# Design review: a minibinder against a Rhodobacterales DUF192 protein

The starting design was a 75-residue helical minibinder set against a DUF192 domain-containing protein from Rhodobacterales.

Starting binder: DNEYEPSEEDFKEIVKLAQQGKYVEAFKLYLEKLKEAGWIRPPPEIEEDDAEDAKKALEKIFKQNPKLYEKLKNQ

Target: MQPLWIRMSGPIMRRLTAGARATAVCMMSVAAVVAAESASAQSGPDACQPDQVTLRGPWGQTQFTVEIADTVEERSAGLMHRPHMARGAGMLFVYEMPQRASFWMKNTLIPLDMLFVDATGTVRHIHHRAIPGDLTPIPGGDNVFAVLEINGGLAARYGISVGTELRHKVFSKTGAIWPC

The two are predicted to dock like this:
Amino acid sequence: MQPLWIRMSGPIMRRLTAGARATAVCMMSVAAVVAAESASAQSGPDACQPDQVTLRGPWGQTQFTVEIADTVEERSAGLMHRPHMARGAGMLFVYEMPQRASFWMKNTLIPLDMLFVDATGTVRHIHHRAIPGDLTPIPGGDNVFAVLEINGGLAARYGISVGTELRHKVFSKTGAIWPC
Amino acid sequence: DNEYEPSEEDFKEIVKLAQQGKYVEAFKLYLEKLKEAGWIRPPPEIEEDDAEDAKKALEKIFKQNPKLYEKLKNQ
């Protein structure tokens, strides 16, 4: 095997400077540039989409497509009267400030898991399989900034546990543990 | 540490209303005391057509506080 800067610049090396190896390096560079342009033509992977929440923990990582409930009216309505919710869907309830919160299942037709989240995006309490129509208040604890509601049983299926970290732009102003 | 616990006086009135069949009134009082204790009351408001669901919720609440309920139901 020839060691190569000048010898690769001989007839084989001239082929490299004007020929196939220079073309192969250019094609690799062009392919990398084309791949980079294709990646840069899409939204960046670090951009938090407003309708996506990502969860991570020792159990792994998953993503839900969420509606945001961040007004009194939206939080009051919640998932009431909905007969179905797609497996990858949920609702992210967001308060203006951390507070002591409770939730319930008034007018709710499907079982839900409730993940109670502090201002850093850390899950502090999980209520599994809340019973449809049950008016009994479900305490979420102190310092609740957000609540993620997903289909009942998914938290257990995925192994989602207390200490799970959420990524969403709503935590950006409150010291996000997992920044966008 | 995250569970609301009513005072004996408040729980007595809630039990009294429930024993009179006034389930909506009893449950509204429970929710008012929850709010006074610093918990965010879940909206929306309870209406009279919620009476059966309010009864079921009160029965669950009483089962969560069995010693206090047994003490108070006979007063």

The binder met the target with its second and third helices and the long loop between them. From helix 2, F27, Y30 and L34 gathered around target P137, while L31 lay on target W104. In the loop, W39 rested against target R100, A101, P139 and G141, I40 paired its backbone with target R100, and P42, P43 and P44 ran across the surface around target W104. D50 formed a salt bridge with target K106, and helix 3 covered target D134, L135 and T136.

All structures and binding changes here were predicted by computer, with nothing measured at the bench. Each candidate was made from the best design so far, the incumbent, and compared with it. Residues belong to the binder unless marked as the target's.

## Helix 3 and the long loop

The first candidate, E3S with K60N, was a predicted improvement on the start. K60 had formed a salt bridge with target D134; the shorter N60 gave this up for a hydrogen bond to target T136, against which it still lay. Near the amino terminus, S3 grazed target P139, where E3 had made no lasting contact. Neither swap was isolated, and both were carried forward.

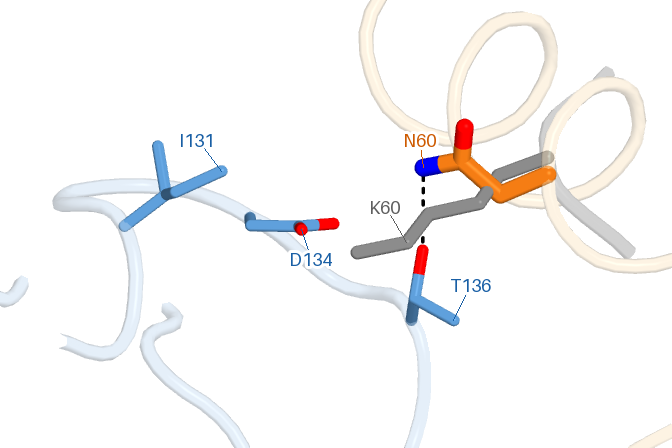
K60N beside target I131, D134 and T136, with the old side chain gray, the new one orange and target residues blue. Throughout, dashed lines are the polar contacts of just the one model drawn; a bond that most other predictions lack is treated as absent in the text.

As a result of P42V and I46L, predicted affinity fell sharply. P42 had sat on target F103 and W104, and I46 on target W104. In a shifted pose, V42 only brushed target W5, and L46 scarcely reached target W104 and L135. Both replacements were hydrophobic, which suggested that shape or backbone stiffness also mattered in this loop.

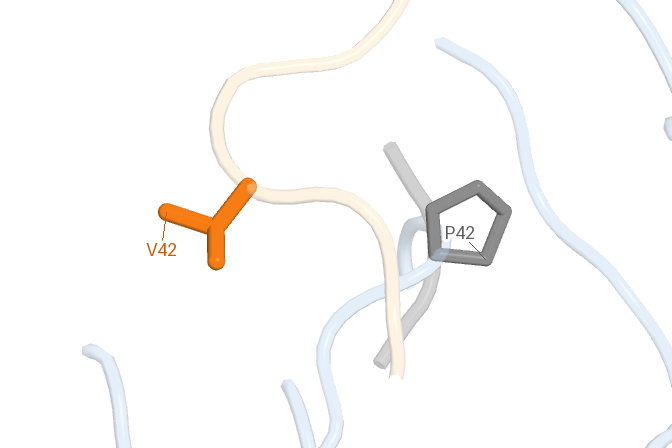
P42V, with the earlier binder laid onto the new pose and no target residue near enough to draw.

It seemed that I40M, I46V and I61L left modelled affinity lower. I40 had touched target Q99 and made backbone hydrogen bonds to target R100 and S102; M40 lost these and lay on target P137. V46 stayed on target W104, and L61 settled onto target T136. The broken backbone pairing was a plausible cause, since β-branched isoleucine favors an extended chain.

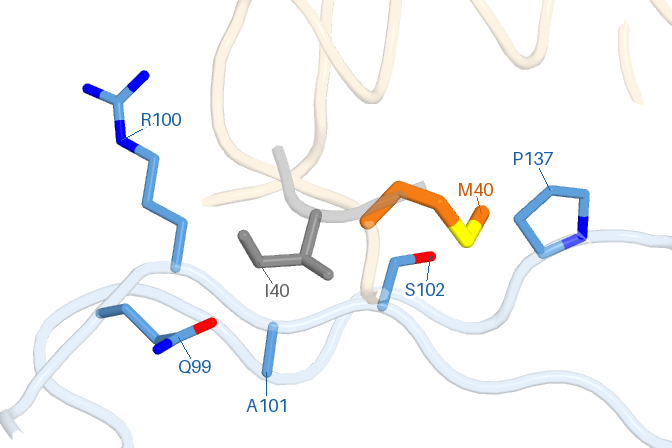
I40M with target Q99, R100, A101, S102 and P137.

F27L, P42T and P43S together were a computed regression from the incumbent. L27 kept target L135 but lost the ring's reach to target W104 and P137. The prolines had covered target F103, W104 and S76, whereas their polar replacements found no stable partner. New backbone hydrogen bonds from W39 and E45 apparently did not compensate.

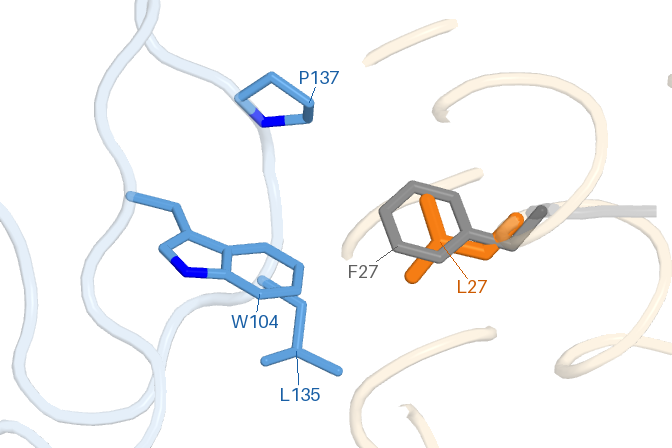
F27L with target W104, L135 and P137.

## The aromatic contacts and the loop's ends

With W39Y, P44M and A57V, expected affinity dropped steeply. The swaps altered the tryptophan beside target P139, a proline on target W104 and K106, and a small helix 3 residue facing target L135 and T136. The candidate could not be placed reliably, so no new contacts were available to explain the loss.

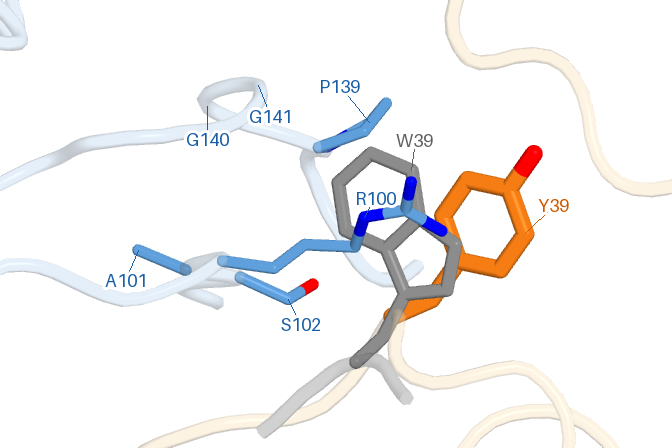
W39Y among target R100, A101, S102 and P139 to G141.

F27Y and D53T appeared to leave predicted affinity far lower. F27 had lain against target W104, L135 and P137, and D53 against target L135. Again no trustworthy pose emerged. Burying a tyrosine hydroxyl in that nonpolar patch could have been costly, as could threonine's weak preference for helices.

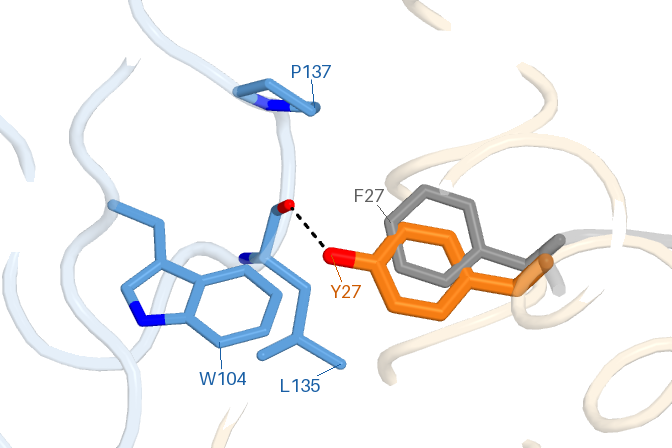
F27Y facing target W104, L135 and P137.

The candidate bearing P42K, D50I and Q64Y was a large predicted step backward. It removed the proline on target F103 and W104 and the acid paired with target K106, and put a bulky ring where Q64 had skimmed target T136. Its placement was too uncertain to separate these effects.

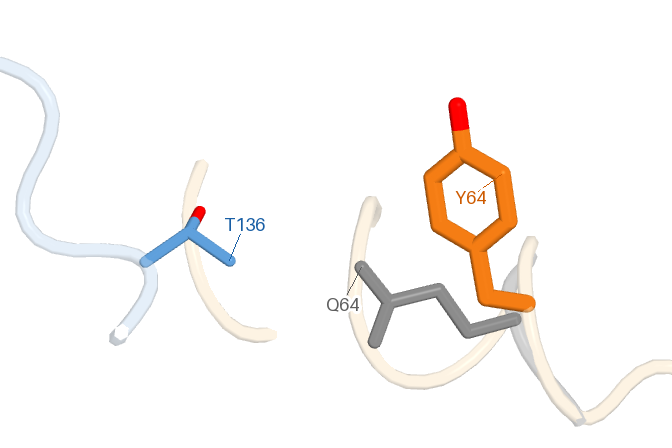
Q64Y near target T136, with the candidate laid onto the earlier design's pose.

Following G38W and P44D, modelled affinity decreased. G38 had only grazed target R100, but W38 spread over target R100, A101 and P139. The pose moved, W39 lost target P139 and G141, and A37 lost its backbone hydrogen bond, as though the adjacent tryptophans competed for one site. D44 also gave up the proline's contacts with target W104 and K106.

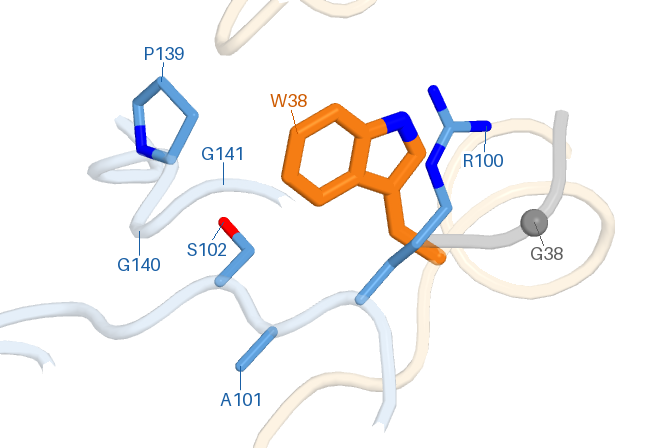
G38W beside target R100, A101, S102 and P139 to G141.

D50L and A54V seemed to leave computed affinity much lower. L50 exchanged the salt bridge to target K106 for contact with target L135, which V54, like the alanine before it, hardly touched. E47 picked up a salt bridge to target K106, so a charge supplied from elsewhere may have been a poor substitute, though the valine could also have contributed.

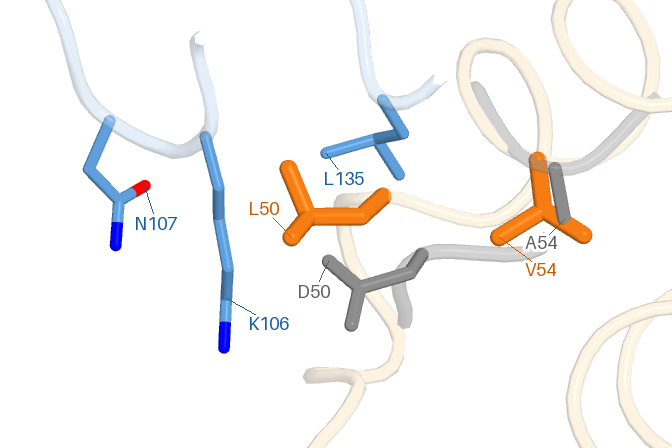
D50L and A54V with target K106, N107 and L135.

## Between the target's S102 strand and L135 loop

R41H, I46V and D53A amounted to a large predicted improvement on the incumbent. R41 had held no consistent contact, whereas H41 hydrogen-bonded to target S102 and fitted against target W104 and P137. A compact ring with polar nitrogens plausibly suited this mixed surface. V46 remained on target W104, and A53 offered target L135 an uncharged, helix-friendly neighbor in place of an acid. All three swaps entered the new incumbent.

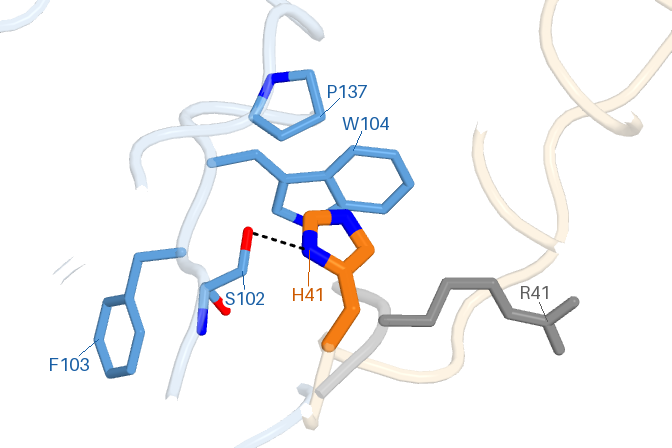
R41H with target S102, F103, W104 and P137.

As a result of K35A, E45N and N60K, expected affinity decreased greatly. Position 35 stayed clear of the target, and N45 gained a backbone hydrogen bond to target K106. K60 recovered its salt bridge with target D134 but lost the hydrogen bond to target T136. The pose shifted, costing F27, A37 and W39 some of their contacts. This agreed with the earlier hint that asparagine suited position 60, without proving it.

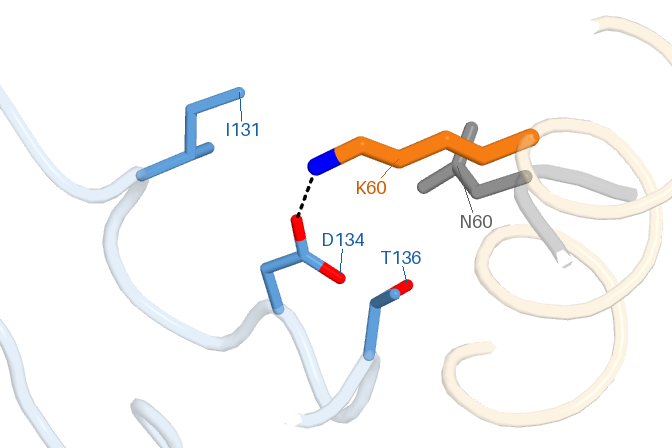
N60K beside target I131, D134 and T136.

It appeared that E45D, A57I and I61V left predicted affinity far weaker. E45 and I61 had been marginal contacts, while A57 had sat directly on target L135 and T136. No dependable pose was found. As with A57V, a branched side chain may have crowded the close approach of helix 3.

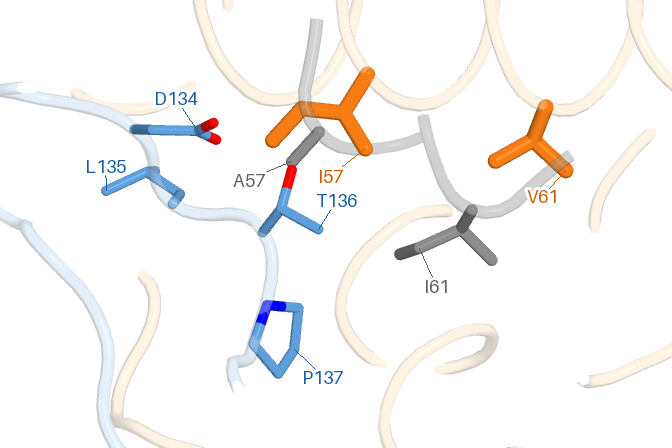
A57I and I61V opposite target D134, L135, T136 and P137.

Y4F, H41Q and A53D made for a large computed regression. Position 4 still only brushed target P139, and D53 still met target L135. Q41, however, lost the histidine's hydrogen bond and ring packing, keeping just a faint touch on target S102. Since V46 was retained, the earlier gain more likely came from H41, A53 or both.

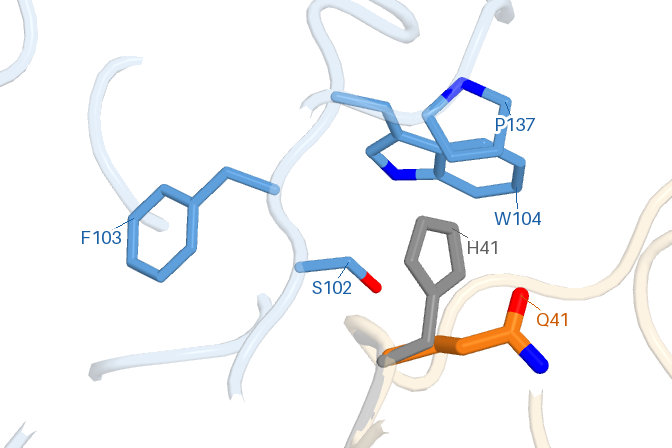
H41Q with target S102, F103, W104 and P137.

## Helix 2 and the adjoining loop

With A26G, Y30L and W39F, modelled affinity fell a long way. Position 26 remained off the interface, and L30 kept the tyrosine's contact with target P137. F39 held target R100, S102 and P139 but no longer reached target A101 or G141. The smaller ring probably underfilled the site, and glycine may have loosened helix 2.

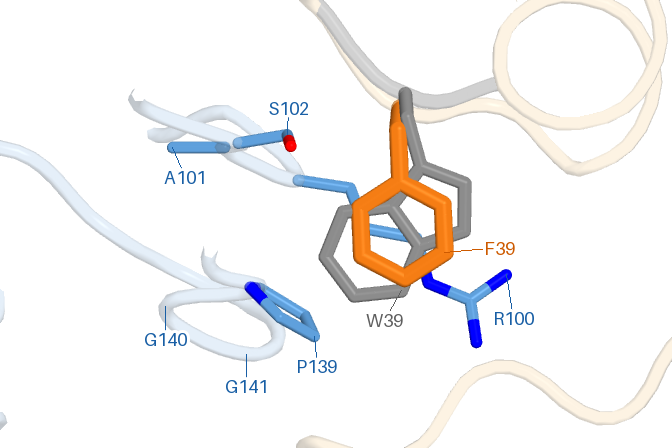
W39F among target R100, A101, S102 and P139 to G141.

F27L, E45N and P66K seemed to leave predicted affinity higher. L27 again kept only target L135, N45 lightly touched target W104 as well as target K106, and position 66 stayed away from the interface. E47 gained a salt bridge to target K106, but the contacts did not clearly explain the result. All three swaps were kept, although F27L and E45N had each appeared in a losing combination.

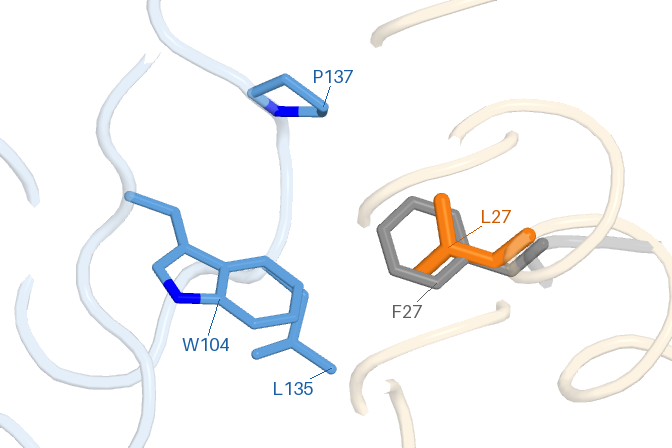
F27L near target W104, L135 and P137.

## The whole interface

That last candidate was the best overall, with a confidently modelled interface and far better predicted binding than the start. It carried E3S, F27L, R41H, E45N, I46V, D53A, K60N and P66K.

Final binder: DNSYEPSEEDFKEIVKLAQQGKYVEALKLYLEKLKEAGWIHPPPNVEEDDAEAAKKALENIFKQNKKLYEKLKNQ

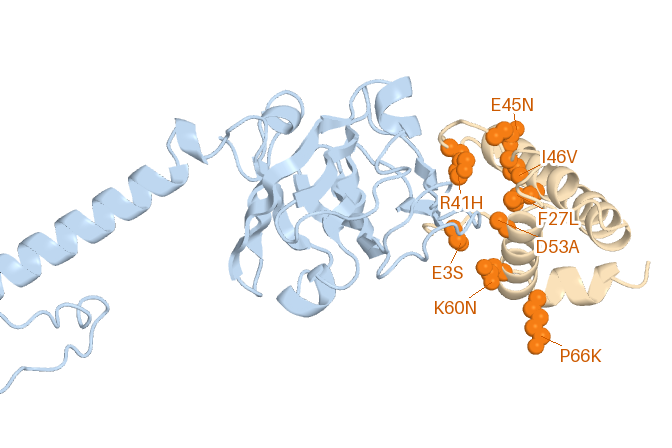
The final complex, with the target pale blue, the binder pale orange and side chains that differ from the start as orange spheres.

The predictions favored a loop laid along the target from R100 to K106. Its core was tryptophan at 39 for broad coverage, isoleucine at 40 with its backbone paired to the target, and histidine at 41 to combine a hydrogen bond with ring packing. The better designs also kept prolines at 42 to 44, a β-branched hydrophobic residue at 46 on target W104, and aspartate at 50 for target K106. Over target L135 to P137, the predictions favored hydrophobic side chains from helix 2, alanines at 53 and 57, and asparagine at 60.

They disfavored candidates with a smaller ring at 39, bulk at 38 or 57, tyrosine at 27, a hydrophobic residue at 50, or replacements for the loop prolines. Because swaps always came in groups, each single-position preference remained an inference.